# Fitting an antibody to a patchwork of charges

How does one antibody surface complement acidic loops, lysine-rich helical turns and exposed hydrophobic side chains all at once? That is the problem posed by this site on an Inovirus Gp2 family protein from Victivallales. The sequence may represent just one domain.

Target: MSKLAITRDSNYRDYPLLDYNGPGKGFYTAILDRLIDRLEYQLSVHGKVLMIRLVAKYPDEVDAEKSNQCFQYFMEEYRRKLMMHGFSPQYVWVREQHTSKNPHYHFVLFLDANRIQYFNRMKEAKWLWVKAICKFNPGAQAMISPHLIHKDQSVYHSQQINHGLIVTRNNRALQEEAIRFGSYIAKINTKEATPFNCNCFHASQLPETERG

Starting antibody Fv: VH: DVQLQESGPSLVKPSQTLSLTCSVTGDSVSLRRWSWIRKFPGNRLEYMGYVDKNGNAYYNPSLKSRISITRDTSKNQYYLDLNSVTTEDTATYYCANGGLVYWGQGTLVTVSA VL: DIVLTQSPATLSVTPGNSVSLSCRASQSGYDLMHWYQQKSHESPRLLIKATEFRASGIPSRFSGSGSGTDFTLSINSVETEDFGMYFCQQNKKDLITFGGGTKLEIK

The predicted pose of the binder on its target:
Amino acid sequence: MSKLAITRDSNYRDYPLLDYNGPGKGFYTAILDRLIDRLEYQLSVHGKVLMIRLVAKYPDEVDAEKSNQCFQYFMEEYRRKLMMHGFSPQYVWVREQHTSKNPHYHFVLFLDANRIQYFNRMKEAKWLWVKAICKFNPGAQAMISPHLIHKDQSVYHSQQINHGLIVTRNNRALQEEAIRFGSYIAKINTKEATPFNCNCFHASQLPETERG
Amino acid sequence: DVQLQESGPSLVKPSQTLSLTCSVTGDSVSLRRWSWIRKFPGNRLEYMGYVDKNGNAYYNPSLKSRISITRDTSKNQYYLDLNSVTTEDTATYYCANGGLVYWGQGTLVTVSA
Amino acid sequence: DIVLTQSPATLSVTPGNSVSLSCRASQSGYDLMHWYQQKSHESPRLLIKATEFRASGIPSRFSGSGSGTDFTLSINSVETEDFGMYFCQQNKKDLITFGGGTKLEIK
Repeated sequence: MSKLAITRDSNYRDYPLLDYNGPGKGFYTAILDRLIDRLEYQLSVHGKVLMIRLVAKYPDEVDAEKSNQCFQYFMEEYRRKLMMHGFSPQYVWVREQHTSKNPHYHFVLFLDANRIQYFNRMKEAKWLWVKAICKFNPGAQAMISPHLIHKDQSVYHSQQINHGLIVTRNNRALQEEAIRFGSYIAKINTKEATPFNCNCFHASQLPETERG
Repeated sequence: DVQLQESGPSLVKPSQTLSLTCSVTGDSVSLRRWSWIRKFPGNRLEYMGYVDKNGNAYYNPSLKSRISITRDTSKNQYYLDLNSVTTEDTATYYCANGGLVYWGQGTLVTVSA
Repeated sequence: DIVLTQSPATLSVTPGNSVSLSCRASQSGYDLMHWYQQKSHESPRLLIKATEFRASGIPSRFSGSGSGTDFTLSINSVETEDFGMYFCQQNKKDLITFGGGTKLEIK
């Protein structure tokens, strides 16, 4: 729904946001909250967090995708794989669409950096995305390729992060860099094309905690 | 429904160029990748290559520089040219979508003196 | 370059019996194998996509499995319409290769 709250401030909850130039400046606060909550949770439990941003696209053979079913299936399978490795995954994903006939999915992973310090799980993501596309798209299977999902190369004035950003509980500057980098997925200017009754974002469940 | 149909000569002499046309209905040649595949007499299938939505082609390295795949979006057709053919190029030639789900009926091309 | 080796080359079976067709890849690391059926004078028909998923309209007697380098197409209770050629197929960086095929014929 287009009535989500937005902020146009340069900071949110004491974190700097990405400075980008373009129409529709601003960020959905609901998405920023999910990013911040998951980073803070992972730091509280693990002390060190590996953050990586990824993007998934569709091949030309897919007719215009109107639901999130394919990506949701992929994300759940990938989450389970990362859990089996012991990486304690948390995620936030968004659906974006510019001029292309199919949406792109951008997502952020927050992993336990005591268990993984160099993001080397792209092969699994690539083939799970291929399998998801094959499951949901009858015309596409043979030309689906692993290049349809990759580390997010959309850089807005931040450092290119090829192996993931390691963030520690005791380094506020790195925590700020992580949210600044992650805030890219919360920008408003590409989510208006989401079909009616289709969510433009989702996040992994955090364990319930005692009310504080 | 997407339908594909091959057309072209059934007999080609050695050293000539084999030229085939694929006519597409139910989808647009300009929107997708479109493939050529051939089947040799011993039931061996060979993927030959594709042309993409921008008109760029990808070729099986085994065909080196003998192959050209092109398209005409105004006619909704795409084409195979295979240069310098030999009797070893005798095969049934298929066009198919990029996903290899929708195939033409195939056309037998014999290369013979 | 990935080579797909299918075995057996020919499989004779009495209708009603079950069979398994093998496809071995020369390299590991892919879980994605596609399977096609081709009857005489027909175009290939997609049976199984991405190792385990039946294509639209394919009967439940067909199933696929495998990982690493070893992949299997199973046909439970073969019917007379199932006789013909079966091919496995993979894609690595747009280099598509097919196996050599297994001919399924009446015993």

All structures here are computer predictions, and every outcome is calculated from the modelled interface, not measured. Numbering runs sequentially along each chain, with VH and VL marking antibody residues. Each mutant is compared with the template, the best design so far.

## 1. VH R32Y

Problem: Can tyrosine stand in for arginine in CDR-H1?

Solution: The mutant ranks lower and is discarded. VH R32 forms a salt bridge with target D63 and hydrogen-bonds to the D60 backbone, despite the like charge of target K101 nearby. With tyrosine, the model finds no reliable binding arrangement, suggesting that this acidic loop favors a positive partner.

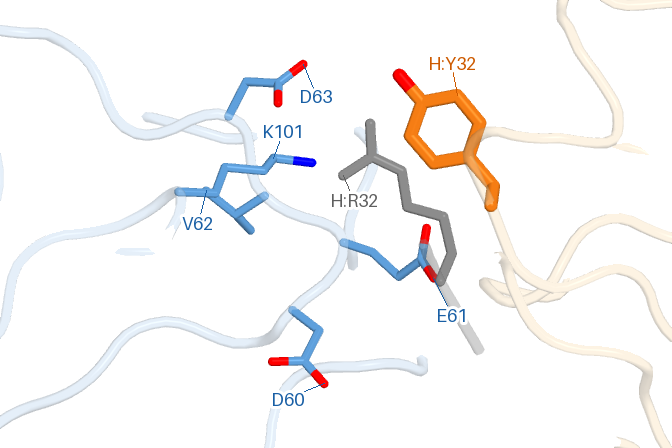
VH R32Y near target D60, D63 and K101, with the old side chain gray, the new one orange and target residues blue. Here and below, any dashes link polar atoms that lie close in one sampled model; the text follows the consensus of the predictions, so the two can differ.

## 2. VL T51E

Problem: What does adding a negative charge to CDR-L2 do?

Solution: It is predicted to strengthen binding greatly. Threonine has no consistent partner, whereas the longer glutamate forms a salt bridge with target K131, the likely source of the gain. VL E52, already paired with that lysine, now also rests against it, and VL Y30 gains contact with target K123. This mutant becomes the template.

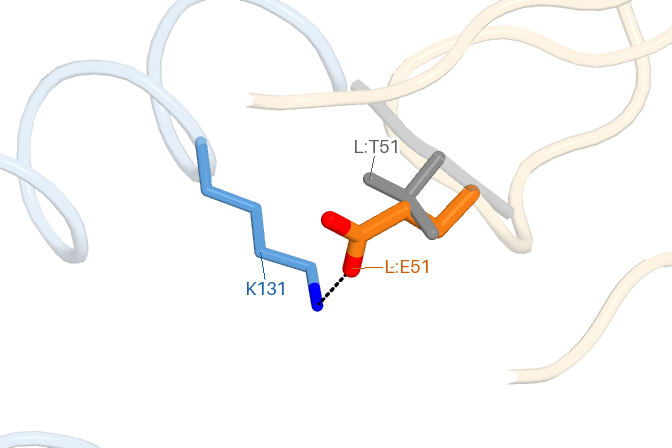
VL T51E beside target K131.

## 3. VL H34Y

Problem: How does a larger ring fare at the end of CDR-L1?

Solution: It scores far below the template and is dropped. VL H34 sits against target Q141, while the tyrosine mutant cannot be placed with confidence. Crowding is one possible cause.

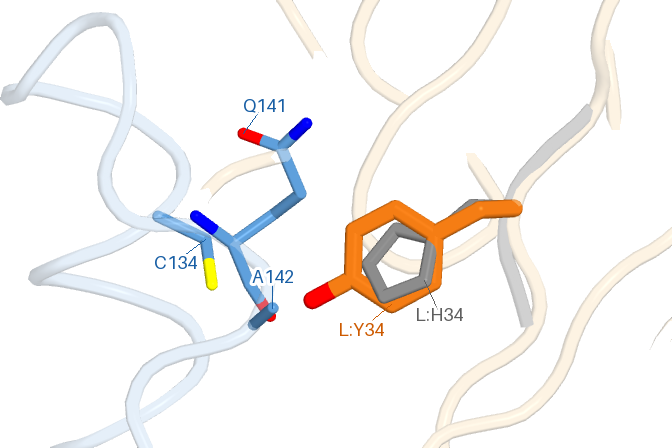
VL H34Y laid onto the template's pose, near target C134, Q141 and A142.

## 4. VL Y30L

Problem: Can leucine replace tyrosine in CDR-L1?

Solution: By the model, this mutant is much less likely to bind, so tyrosine stays. Its ring lies against target K123 and W127, and leucine yields no dependable complex. A broad, flat side chain probably covers the tryptophan and the lysine's carbon chain better than a branched one.

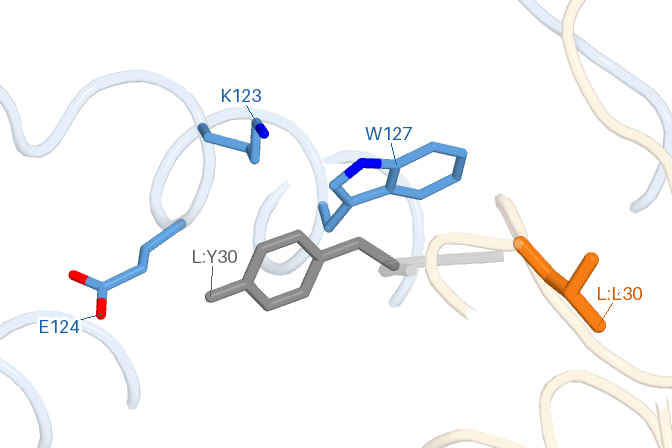
VL Y30L laid onto the template's pose, near target K123, E124 and W127.

## 5. VH R32F

Problem: What about phenylalanine at this CDR-H1 position?

Solution: It underperforms badly in silico and is set aside. In the current template, VH R32 pairs with target D63 and hydrogen-bonds to the E61 backbone. Phenylalanine's side chain can do neither, and the binding geometry becomes uncertain. Both aromatic replacements point to a need for arginine's charge or reach.

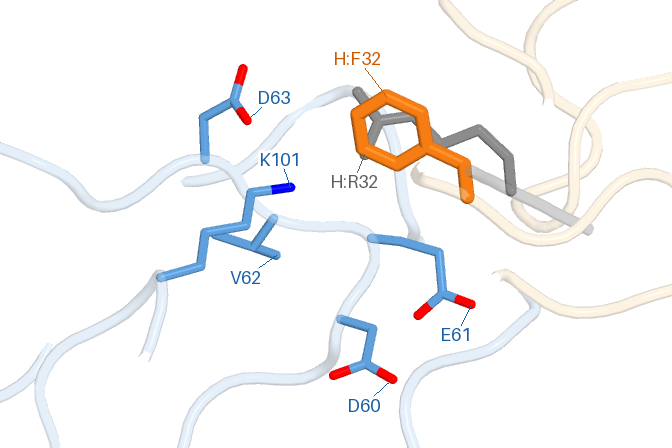
VH R32F near target E61, D63 and K101.

## 6. VH K53D

Problem: What follows from reversing a charge in CDR-H2?

Solution: The mutation is predicted to weaken binding sharply, and lysine is retained. VH K53 leans against target D60 and forms a salt bridge with it. The aspartate mutant has no trustworthy placement, plausibly because attraction turns into repulsion.

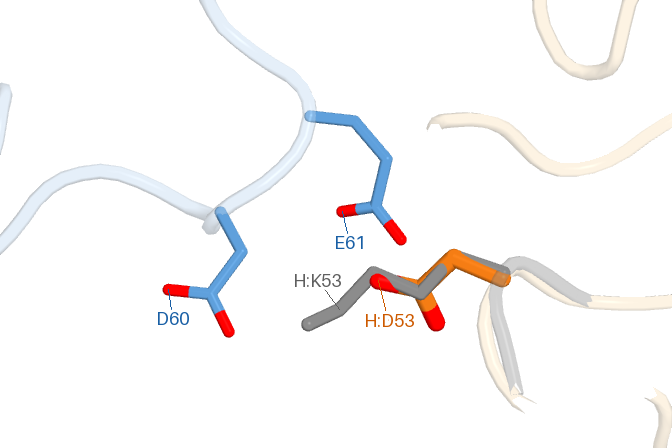
VH K53D laid onto the template's pose, near target D60 and E61.

## 7. VH G99A

Problem: What difference does one methyl group make in CDR-H3?

Solution: The mutant ranks lower, so glycine remains. Both residues only graze the target loop around G139 and Q141. New contacts appear elsewhere, including VH V101 with target Q141 and VL H34 with target A142, so contacts do not explain the decline. Glycine's backbone freedom may matter.

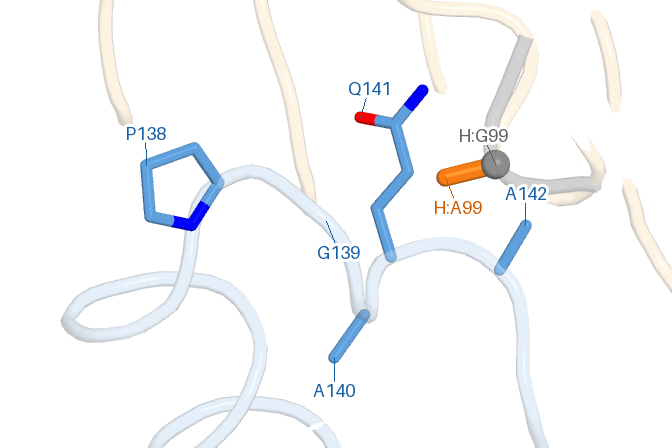
VH G99A beside the target loop from P138 to A142.

## 8. VL D31R

Problem: How does swapping an acid for a base in CDR-L1 play out?

Solution: It outperforms the template in silico and takes its place. Aspartate and arginine each just brush target W127, leaving no clear structural explanation. Longer-range electrostatics could contribute.

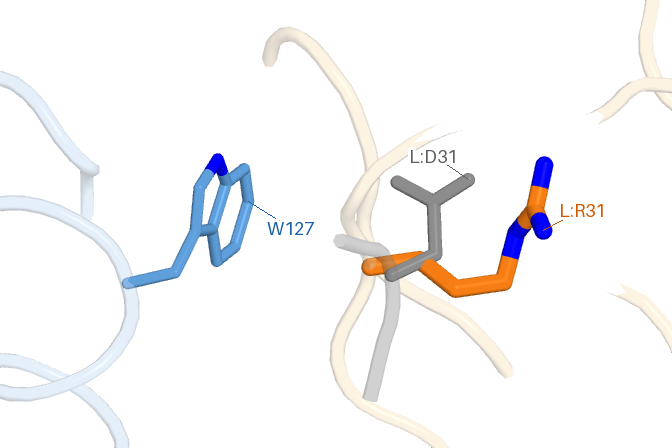
VL D31R beside target W127.

## 9. VL Q89R

Problem: What does arginine do at the base of CDR-L3?

Solution: This mutant scores far below the template and goes no further. Glutamine skims target A142, and arginine skims M143. The larger change is on the other chain, where VH R33 loses its packing and salt bridge with target E61 and its hydrogen bond to the M143 backbone. The bulky new charge may disturb how VH and VL jointly meet the target.

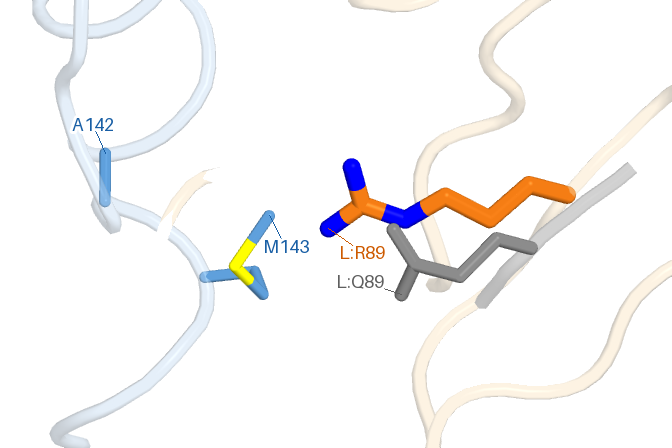
VL Q89R near target A142 and M143.

## 10. VH R33V

Problem: Can a small hydrophobic residue replace the other CDR-H1 arginine?

Solution: The ranking is essentially unchanged, and the template stands. VH R33 contacts target E61 and M143, with a salt bridge to the first and a hydrogen bond to the second's backbone. Valine hardly reaches E61. Meanwhile, VL Y30 gains contact with target E124, and the VL R31 backbone hydrogen-bonds to target W127. These may compensate, or the salt bridge may be worth little. Either way, its loss alone seems unlikely to explain the VL Q89R result.

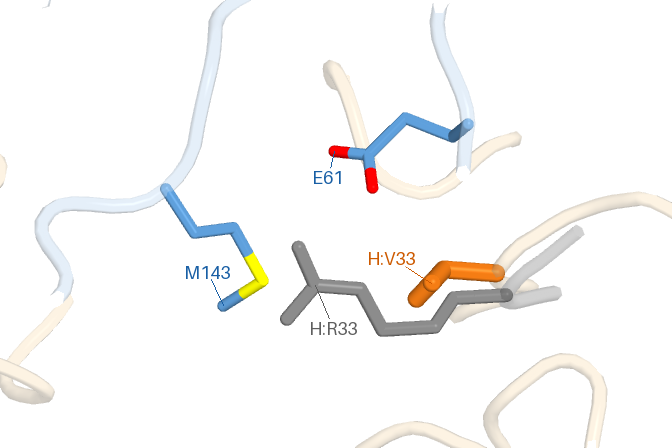
VH R33V near target E61 and M143.

## 11. VL N91Q

Problem: What happens when a CDR-L3 amide grows by one carbon?

Solution: The model finds this mutant more likely to bind, making it the new template. Asparagine hydrogen-bonds to the backbone of target A142, while glutamine instead nestles against M143. The VL Y30 and VL R31 contacts seen in the previous mutant appear here too, while VH R33 loses its hydrogen bond to target M143 and VH L100 leaves target A142. Added reach toward the methionine may help, though several contacts shift together.

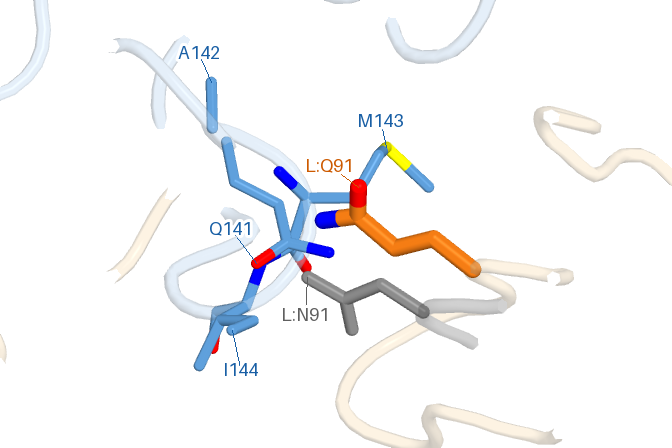
VL N91Q near target A142 and M143.

## 12. VL Y30P

Problem: How does proline compare with tyrosine in CDR-L1?

Solution: It ranks lower and is not kept. Tyrosine now spans target K123, E124 and W127, but proline contacts only W127, and the VL R31 backbone loses its hydrogen bond to that tryptophan. As with leucine, a smaller side chain seems to cover too little of the helix.

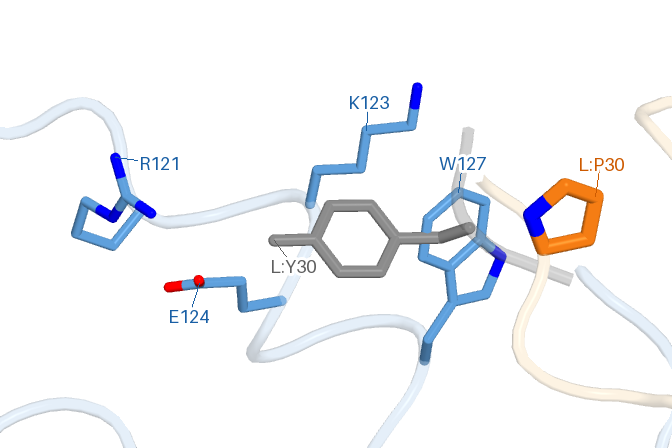
VL Y30P near target K123, E124 and W127.

## 13. VL K93D

Problem: What does a charge reversal do in CDR-L3?

Solution: Predicted binding stays about level, so the template is unchanged. Lysine lightly touches target M143 and I144, and aspartate is similarly marginal at W127. VH R33, G99 and L100 gain contacts around target A142 and M143, while VL R31 loses its hydrogen bond, perhaps an even trade.

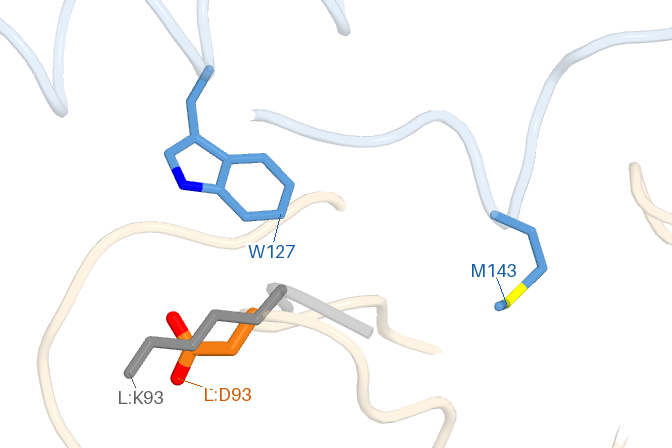
VL K93D near target W127 and M143.

## 14. VL K93E

Problem: Does a longer acid behave differently there?

Solution: It too scores on a par with the template, and lysine stays. Glutamate only grazes target W127 and P146. VH R33 and L100 again gain contacts, VL H34 hydrogen-bonds to the target Q141 backbone, and VL R31 loses its bond. Charge seems to matter little at this peripheral position.

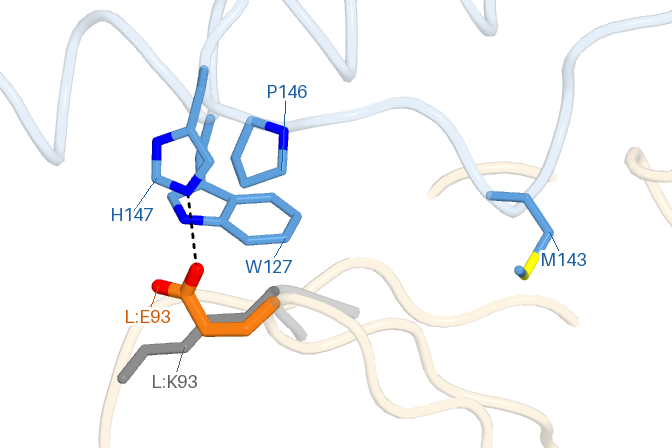
VL K93E near target W127, M143 and P146.

## 15. VH Y50H

Problem: How does a smaller ring fare in CDR-H2?

Solution: It ranks about even with the template and is not adopted. Tyrosine has no stable target contact in this template, while histidine settles against target M143. An extra contact need not improve predicted binding.

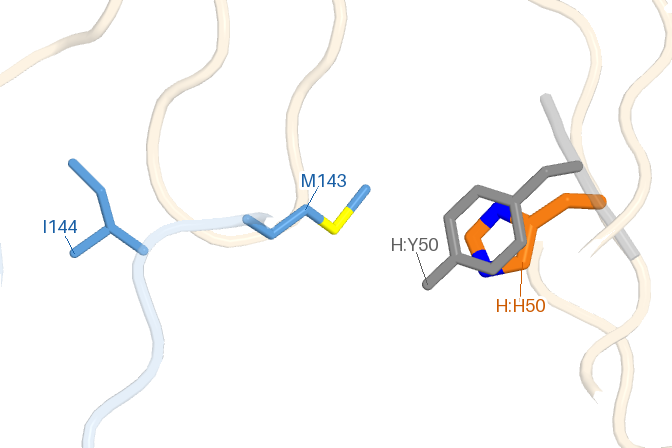
VH Y50H near target M143 and I144.

## What the target asks of a binder

The best design carries VL T51E, D31R and N91Q. It ranks far above the starting antibody, although its predicted interface is only moderately confident.

Final design: VH: DVQLQESGPSLVKPSQTLSLTCSVTGDSVSLRRWSWIRKFPGNRLEYMGYVDKNGNAYYNPSLKSRISITRDTSKNQYYLDLNSVTTEDTATYYCANGGLVYWGQGTLVTVSA VL: DIVLTQSPATLSVTPGNSVSLSCRASQSGYRLMHWYQQKSHESPRLLIKAEEFRASGIPSRFSGSGSGTDFTLSINSVETEDFGMYFCQQQKKDLITFGGGTKLEIK

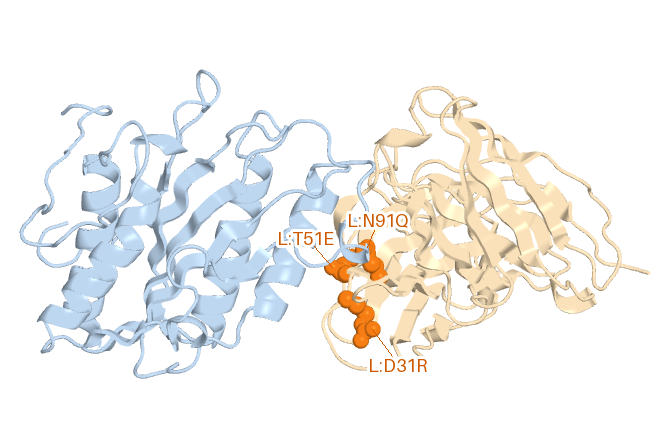
The final complex, with the target pale blue, the antibody pale orange and side chains that differ from the start as orange spheres.

The predictions favor matched charges at two places. Target D60 and D63 suit long, basic partners, VH K53 and R32. Target K131 suits acids, with VL E51 joining E52 in the largest gain seen. The salt bridge from VH R33 to target E61 appears more negotiable.

Elsewhere, the models favor surface coverage, with aromatic VL Y30 across target K123, E124 and W127, and the longer amide of VL Q91 against target M143. Arginine is preferred to aspartate at VL 31, for unclear reasons. VL L32, K49 and F53 complete the contacts with the helix from target W127 to K135, though they remain untested.

The predictions argue against aromatics at VH 32, an acid at VH 53, and leucine or proline at VL 30. They also discourage the added bulk of VH G99A, VL H34Y and VL Q89R, all near the target stretch from G139 to M143.